Mutating an antibody Fv against a Mesotoga AB hydrolase-1 domain-containing protein

Target sequence: MKNSVLAVIALLSTSLFAQDVPELYSAPVKKVQVGEIEMAYKVFGKGSPLLMIAGYGSPLESWDPYVVSALSKEFTVIVFDNRGIGRSTTSNATPSIELFAKGAADLVRTIGFEKVSVMG

Starting Fv, with each chain numbered sequentially: VH: EVQLVQSGAEVKKPGESLKISCKGSGYDITEHLIGWVRQMPGEGLEWLGIISTQADQTKYSPSFQGQVTISVDKSINTAYLHWSSLKASDTAMYFCAREKYIPLSFYDYMYVADPWGQGTLVTVSS VL: EIQMTQSPSTLSASVGDRVTITCRASQSISERLAWYQQKPGKAPKLLIYKASTLQSGVPSRFSASGSGTEFTLTISGLQPDDFATYYCQQSNYNSFAFGQGTKVEIK

Backbone model:
């Protein structure tokens, strides 16, 4: 139980508002080798694959859990820590937008998604 | 140690169905794809199909489309090969393998099979 | 559909020999080629990927080269453990194709 407000809301709507920990937080962290780094990610939900790219320097937990929960009802959501962020490692390669884009593409291909929708 | 452990050898009659399991050990199979290959006695390797285990999406060899089904049960870290109606000519060793993504350049890539399961011998005889 | 053709189908050699196996693709596959070794009753083992990169733990007597449509696997100083069948494979998500295999036998 996170706080008193959540307890009161859960009491009023047990079937619709009886919320466990949001899936953004409770889904298991997975890690896979992507080129020279190890990338941390989570996959949950059902539907067309949706890759969510957080803002510069932001870990995968930075997303609004309500937004992610709503999306996961219609999409298979993929969230990740980009190189050098959160639980992902980094390399001595010079940072660039191109390097970060390649990392995201390599991640989705590694775990078996040929095509994904993207949102930022 | 990363391993793929397959179910044991089977003896079947023509017309019977086949279900072979391929269990991941030491890794989460949703991290990579799984491919299936068969080898008839004294013959070469034949690619049957591949499953994107995370996406639960399959692609089959055109030669085997409609004869084989590949599936995954993520909850027990296991992939399956299903064959609906066996013929004597389906006598073969059947292998699963982990298919790893290997980038070649920004836009070019390949998959490599490593490791392979130990194989499942299926004998179909009347 | 991409077809892979190996030559020769069978090769007789002695310990210490240098052997070369050729693999041809029906269309350009850039460097999307792997080589596998298979011994009787065993699963194939990855030797080489990206046309020329040795897999970890593979002896340095194995080497490979090629790009486009023509690829070679070379064993320099053949050892008893190297008598096996060798397969090339082209692979990406759209196409997985094995060569027919090359059996390396003791002379």
């Amino acid at each position: 139980m996170k706080n008193s407000v959540l307890a009161v809301i859960a009491l009023l709507s047990t079937s619709l508002f009886a919320q466990d920990v949001p899936e953004l937080y409770s889904a298991p962290v997975k890690k896979v080798q992507v080129g020279e780094i190890e990338m941390a990610y989570k996959v949950f939900g059902k539907g067309s694959p949706l890759l969510m790219i957080a803002g510069y320097g932001s870990p995968l937990e930075s997303w609004d859990p309500y937004v992610v929960s709503a999306l996961s009802k219609e999409f298979t959501v993929i969230v990740f820590d980009n190189r050098g962020i959160g639980r992902s490692t980094t390399s001595n390669a010079t940072p660039s937008i191109e390097l970060f884009a390649k990392g995201a593409a390599d991640l989705v291909r590694t775990i078996g998604f040929e095509k994904v929708s993207v949102m930022g | 140690e990363v391993q793929l452990v397959q179910s044991g050898a089977e003896v079947k009659k023509p017309g019977e169905s086949l279900k072979i399991s391929c269990k991941g050990s030491g890794y989460d199979i949703t991290e990579h794809l799984i491919g299936w290959v068969r080898q008839m006695p004294g013959e070469g390797l034949e690619w049957l199909g591949i499953i994107s285990t995370q996406a639960d999406q399959t692609k089959y060899s055109p030669s085997f489309q409609g004869q084989v089904t590949i599936s995954v049960d993520k909850s027990i870290n296991t992939a399956y090969l299903h064959w609906s109606s066996l013929k004597a000519s389906d006598t073969a060793m059947y292998f699963c393998a982990r298919e790893k993504y290997i980038p070649l350049s920004f836009y070019d890539y390949m998959y490599v099979a490593d490791p392979w399961g130990q194989g499942t011998l299926v004998t179909v005889s009347s | 559909e991409i077809q892979m053709t190996q030559s020769p189908s069978t090769l007789s050699a002695s310990v210490g020999d240098r052997v070369t196996i050729t693999c041809r693709a029906s269309q350009s596959i850039s460097e999307r080629l792997a080589w596998y070794q298979q011994k009787p009753g065993k699963a194939p083992k990855l030797l080489i990927y990206k046309a020329s990169t040795l897999q970890s733990g593979v002896p340095s007597r194995f080497s490979a080269s090629g790009s486009g449509t023509e690829f070679t696997l070379t064993i320099s100083g053949l050892q008893p453990d190297d008598f096996a069948t060798y397969y090339c494979q082209q692979s990406n998500y759209n196409s997985f194709a094995f060569g027919q295999g090359t059996k390396v036998e003791i002379k």

Every structure and outcome here came from a structure prediction model, and no binding was measured.

1. The first candidate was heavy E31F, in CDR-H1, where the glutamate only grazed target K31, V32, Y41, T110 and I111. It ranked far worse than the starting design, which stayed the parent. No reliable pose emerged, perhaps because a bulky ring did not fit among those residues.

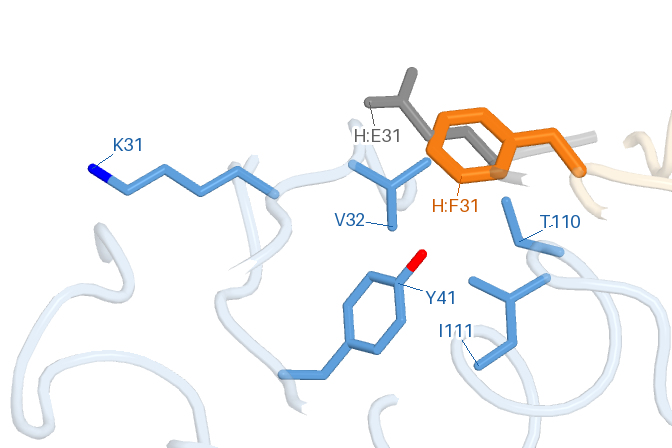
Heavy E31F near target K31, V32, Y41, T110 and I111, with the old side chain gray, the new one orange and the target's residues blue. Only one of the repeated predictions is pictured each time, with dashes for its possible hydrogen bonds; some don't hold up in repeat predictions, and the text doesn't count them.

2. Heavy S105R and Y109H came together in CDR-H3. The serine brushed target K102, and the tyrosine had no stable contact. Predicted affinity fell steeply, and the model could not place the Fv with confidence. An arginine near K102 may have been repelled, though the two mutations were not separated.

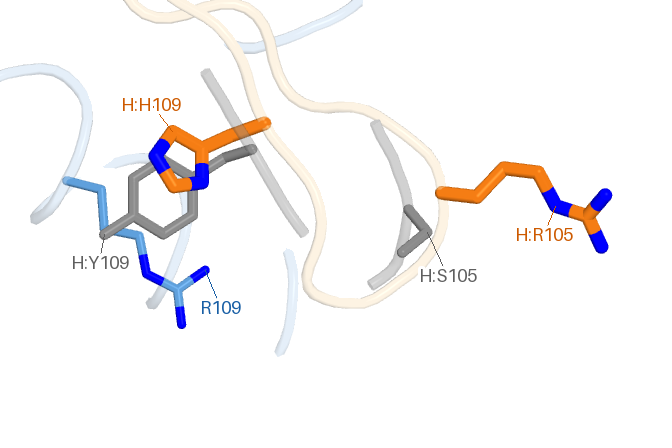
Heavy Y109H and S105R, shown with target R109.

3. Heavy Y101N replaced a CDR-H3 tyrosine that hydrogen-bonded to target D106 and R109 and lay against both, as well as T110. This candidate was predicted to bind much worse and had no dependable pose. Asparagine can form hydrogen bonds, but it probably lacked the reach and flat surface to cover this stretch of helix.

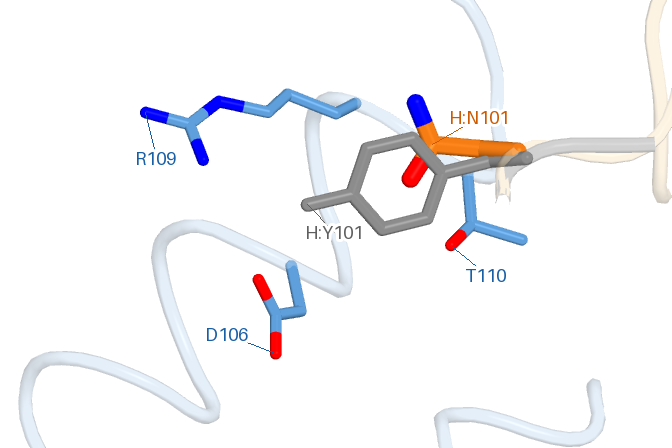
Heavy Y101N beside target D106, R109 and T110.

4. Heavy E31N returned to the glutamate that sat loosely by target K31, V32 and Y41. Predicted affinity rose, and this became the parent. The asparagine hydrogen-bonded to Y41 and the backbone of K31 and rested against V32, while heavy Q54 moved its hydrogen bond from target K30 to Y41. A short, neutral amide apparently suited this strand better than a longer acid or a ring.

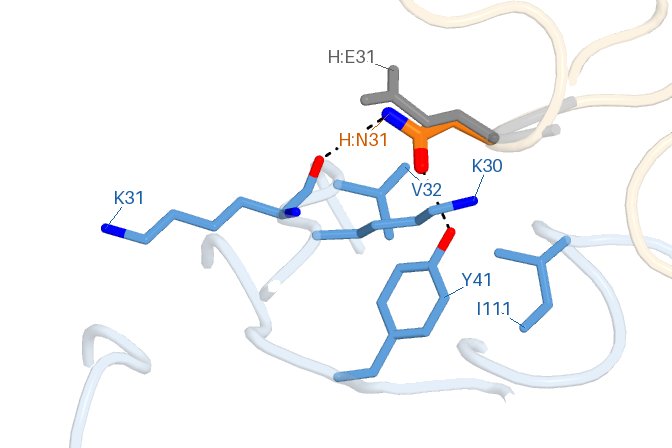
Heavy E31N among target K30, K31, V32, Y41 and I111.

5. Next came heavy S52K, Y101D and Y109N. In this parent, S52 of CDR-H2 touched target G112 and hydrogen-bonded to its backbone, Y101 held the helix, and Y109 leaned on target R109. The candidate ranked far worse, with no trustworthy pose. Losing the ring at heavy 101 could have been enough, given candidate 3, but the other mutations may have contributed.

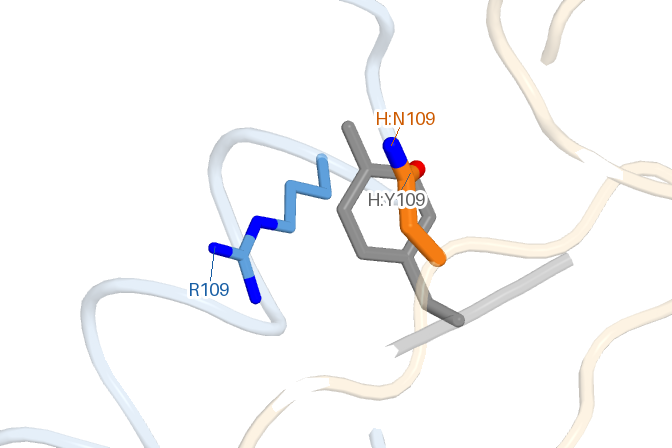
Heavy Y109N near target R109, with the variant laid onto the parent's pose.

6. Heavy S52Q was paired with heavy K100E, changing the serine on target G112 and a CDR-H3 lysine with no lasting contact. The pair was predicted to bind better and was carried forward. Q52 hydrogen-bonded to the backbone of target I111 and lay against G112 and F113. Heavy Q54 traded contact with F113 for K30, and heavy Y101 lost its hydrogen bond to R109. E100 made no stable contact, although its charge may have suited the basic target helix. Neither mutation could be credited alone.

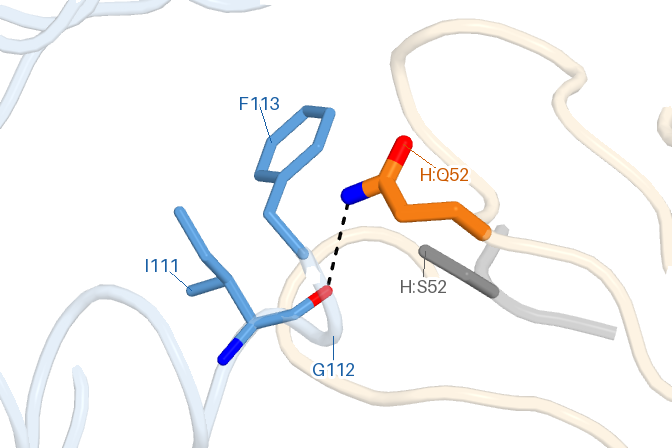
Heavy S52Q beside target I111, G112 and F113.

7. Heavy Y101W changed the tyrosine that still hydrogen-bonded to target D106 and covered D106, R109 and T110. Predicted affinity dropped sharply, and the pose became uncertain. Since asparagine had also fared badly, the site seemed to need a particular size and shape, which the larger indole did not match.

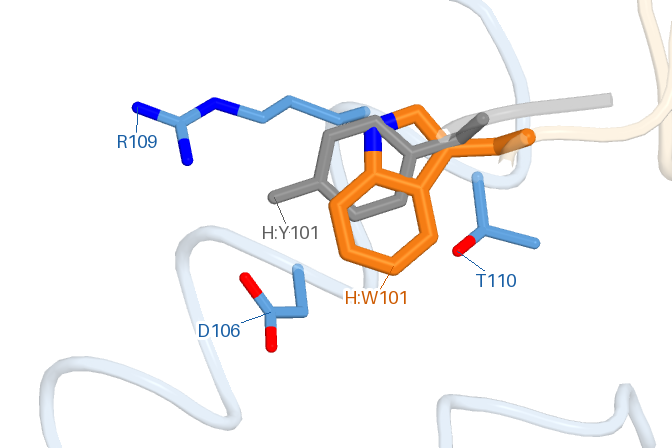
Heavy Y101W with target D106, R109 and T110.

8. Heavy F106L altered a CDR-H3 residue whose ring sat on target A101 and K102 and whose backbone hydrogen-bonded to R109. It ranked far below the parent. The leucine merely skimmed R109, and light Y93 lost its hydrogen bond to the backbone of target G112. The ring had probably anchored the loop on the helix in a way leucine could not.

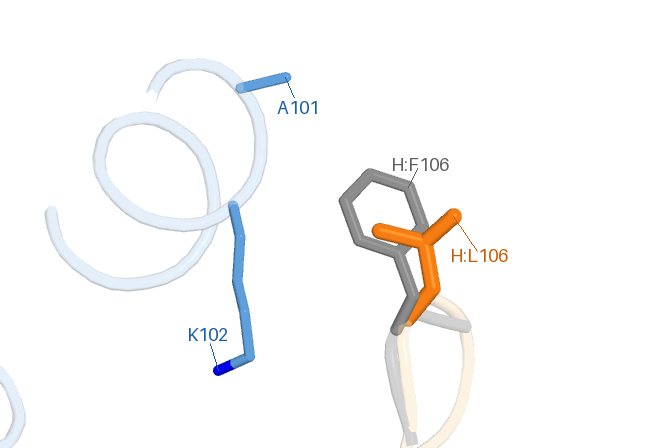
Heavy F106L near target A101 and K102.

9. This candidate combined heavy Q52L, K59P and F106Y. Q52 bonded to the target I111 backbone and touched G112 and F113, K59 had no regular partner, and F106 sat on A101 and K102. It was predicted to bind far worse. L52 kept only G112, and Y106 kept only its backbone bond to R109. Lost polar contact, lost packing or a proline distorting CDR-H2 could each have been responsible.

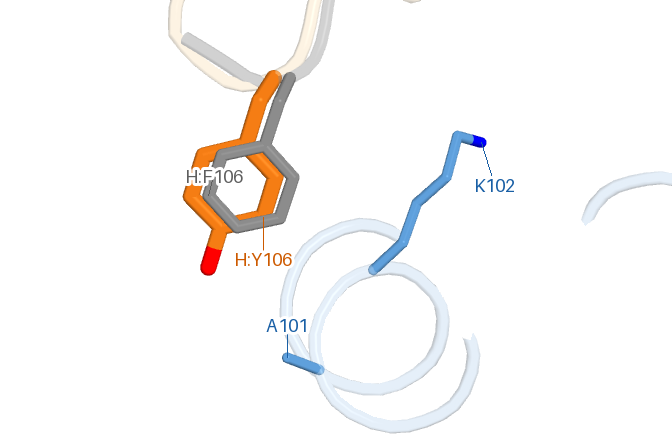
Heavy F106Y near target A101 and K102.

10. Heavy T30D swapped out a CDR-H1 threonine that hydrogen-bonded to target K30. Predicted affinity fell. The aspartate touched K30 and formed a salt bridge with it, so the contacts did not explain the loss. Heavy D28 already paired with that lysine, and a second acid may have added more repulsion and desolvation cost than benefit.

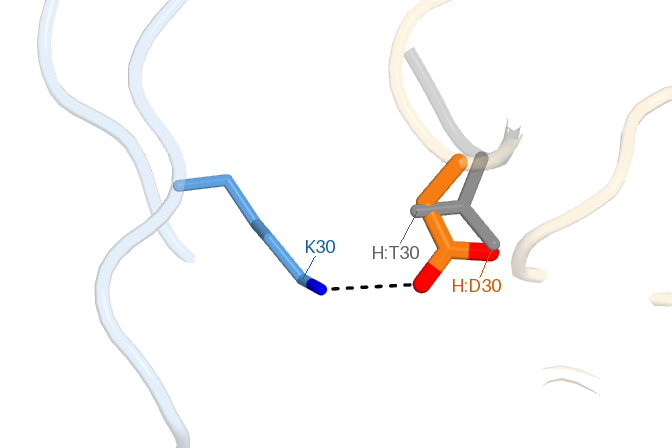
Heavy T30D beside target K30.

11. Heavy D28Y, heavy Q57I and light Y93F were made together. D28 formed the salt bridge with target K30, and Q57 grazed G47, P49 and F113. Y93, in CDR-L3, hydrogen-bonded to the G112 backbone and touched E114. The combination ranked much worse. Y28 lost contact, I57 and F93 both met F113, and F93 kept E114 but lost the hydrogen bond. Heavy Q54 shifted its bond from Y41 back to K30. The added hydrophobic contact apparently could not offset the lost polar ones.

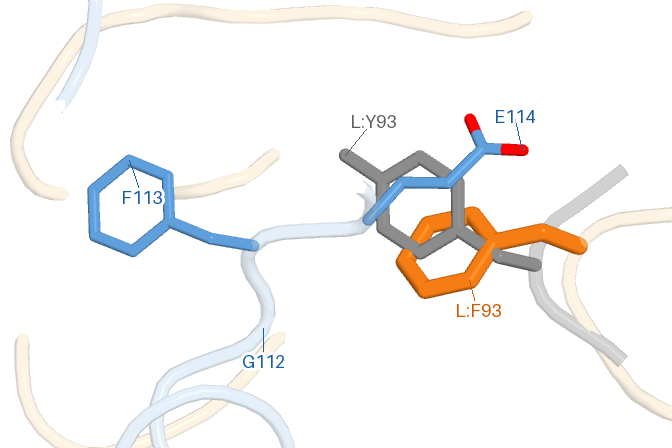
Light Y93F with target G112, F113 and E114.

12. Heavy Q52S, heavy M110F and light N92D followed. Of the old residues, only Q52 engaged the target consistently, at I111, G112 and F113. The candidate ranked better and became the parent. The restored serine bonded to the G112 backbone again, heavy H32 gained contact with T110, heavy Q54 returned from K30 to F113, and heavy Y101 recovered its bond to R109. F110 and D92 made no stable contacts, so any benefit from them was presumably indirect. Glutamine at heavy 52 was dispensable here, but the source of the gain was not isolated.

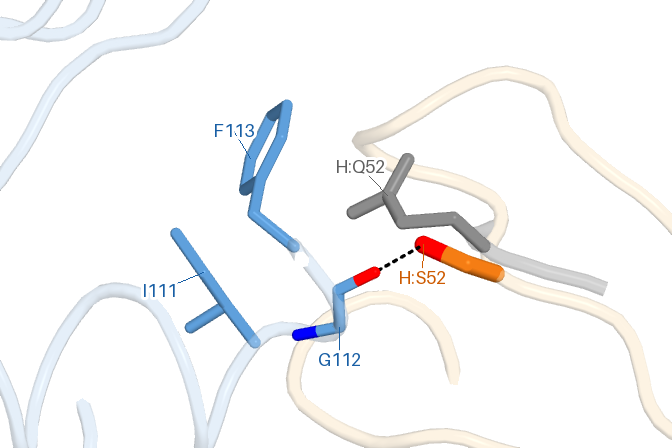
Heavy Q52S beside target I111, G112 and F113.

13. Heavy D28L replaced only the aspartate paired with target K30. It was predicted to bind worse than the parent. Like tyrosine earlier, leucine found no lasting contact, which suggested that this position earned its place through charge.

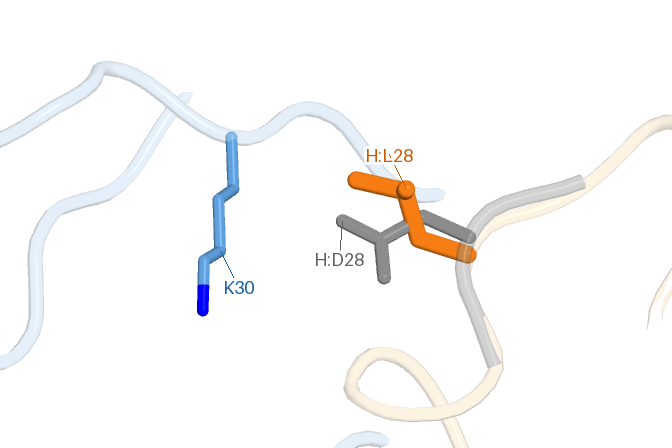
Heavy D28L near target K30.

14. Heavy Q54F was joined by heavy F106W. Q54 hydrogen-bonded to target Y41 and touched V43 and F113, while F106 now covered A101, K102 and A105. There was a large fall in predicted affinity. F54 touched K30, Y41, V43 and F113 but made no hydrogen bond, and W106 lost A105. Heavy H32 and Y111 also stopped packing against target T110 and R109, respectively. Either larger side chain could have unsettled the fit.

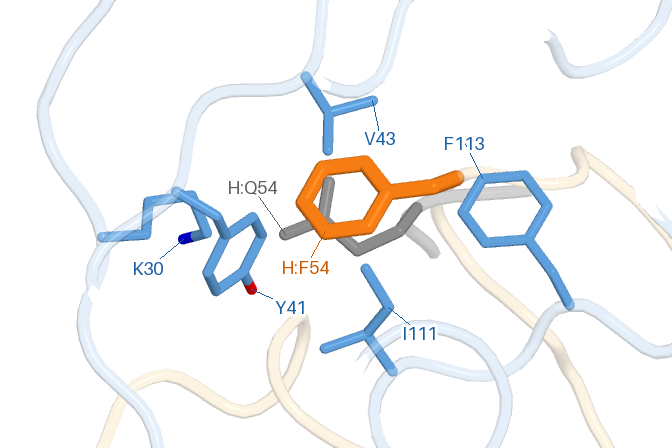
Heavy Q54F among target K30, Y41, V43, I111 and F113.

15. Heavy H32D, heavy Y101F and light Y93F were combined. H32 rested on target T110, Y101 hydrogen-bonded to D106 and R109, and Y93 bonded to the G112 backbone. The candidate ranked worse and was not kept. Both phenylalanines preserved the packing but lost those bonds, D32 hardly reached T110, and heavy S52 gained a bond to the I111 backbone. The hydroxyls probably mattered, though H32D may have shared in the loss.

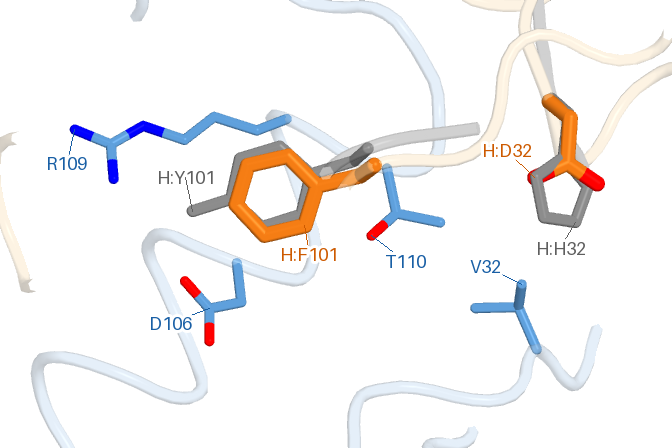
Heavy Y101F and H32D with target V32, D106, R109 and T110.

Candidate 12 was the best overall. It carried heavy E31N, K100E and M110F plus light N92D, had a confidently modelled interface, and ranked far better than the start.

Final Fv: VH: EVQLVQSGAEVKKPGESLKISCKGSGYDITNHLIGWVRQMPGEGLEWLGIISTQADQTKYSPSFQGQVTISVDKSINTAYLHWSSLKASDTAMYFCAREEYIPLSFYDYFYVADPWGQGTLVTVSS VL: EIQMTQSPSTLSASVGDRVTITCRASQSISERLAWYQQKPGKAPKLLIYKASTLQSGVPSRFSASGSGTEFTLTISGLQPDDFATYYCQQSDYNSFAFGQGTKVEIK

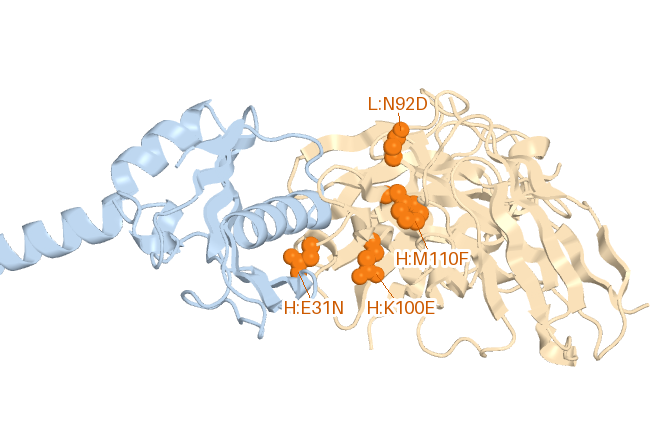
The final complex, with the target pale blue, the Fv pale orange and the side chains that differ from the start as orange spheres.

On the target helix from A101 to T110, the predictions favored two closely fitting rings: tyrosine at heavy 101 and phenylalanine at heavy 106, with heavy H32, Y109 and Y111 alongside. The target strands suited compact polar residues, with heavy D28 and T30 on K30, heavy N31 on Y41 and the K31 backbone, and heavy Q54 on Y41. At the loop from G112 to E114, the best model used hydroxyls from heavy S52 and light Y93 to reach the G112 backbone, with heavy L33 and A55 packing nearby. It also paired heavy D56 with target K46, and heavy K59 and light N94 with E114, although none of these three was tested alone.

The predictions argued against resizing the rings at heavy 101 and 106, putting a bulky ring at heavy 31, removing the acid at heavy 28 or adding another at heavy 30. Candidates that traded a hydrogen bond or salt bridge for a hydrophobic side chain consistently ranked worse.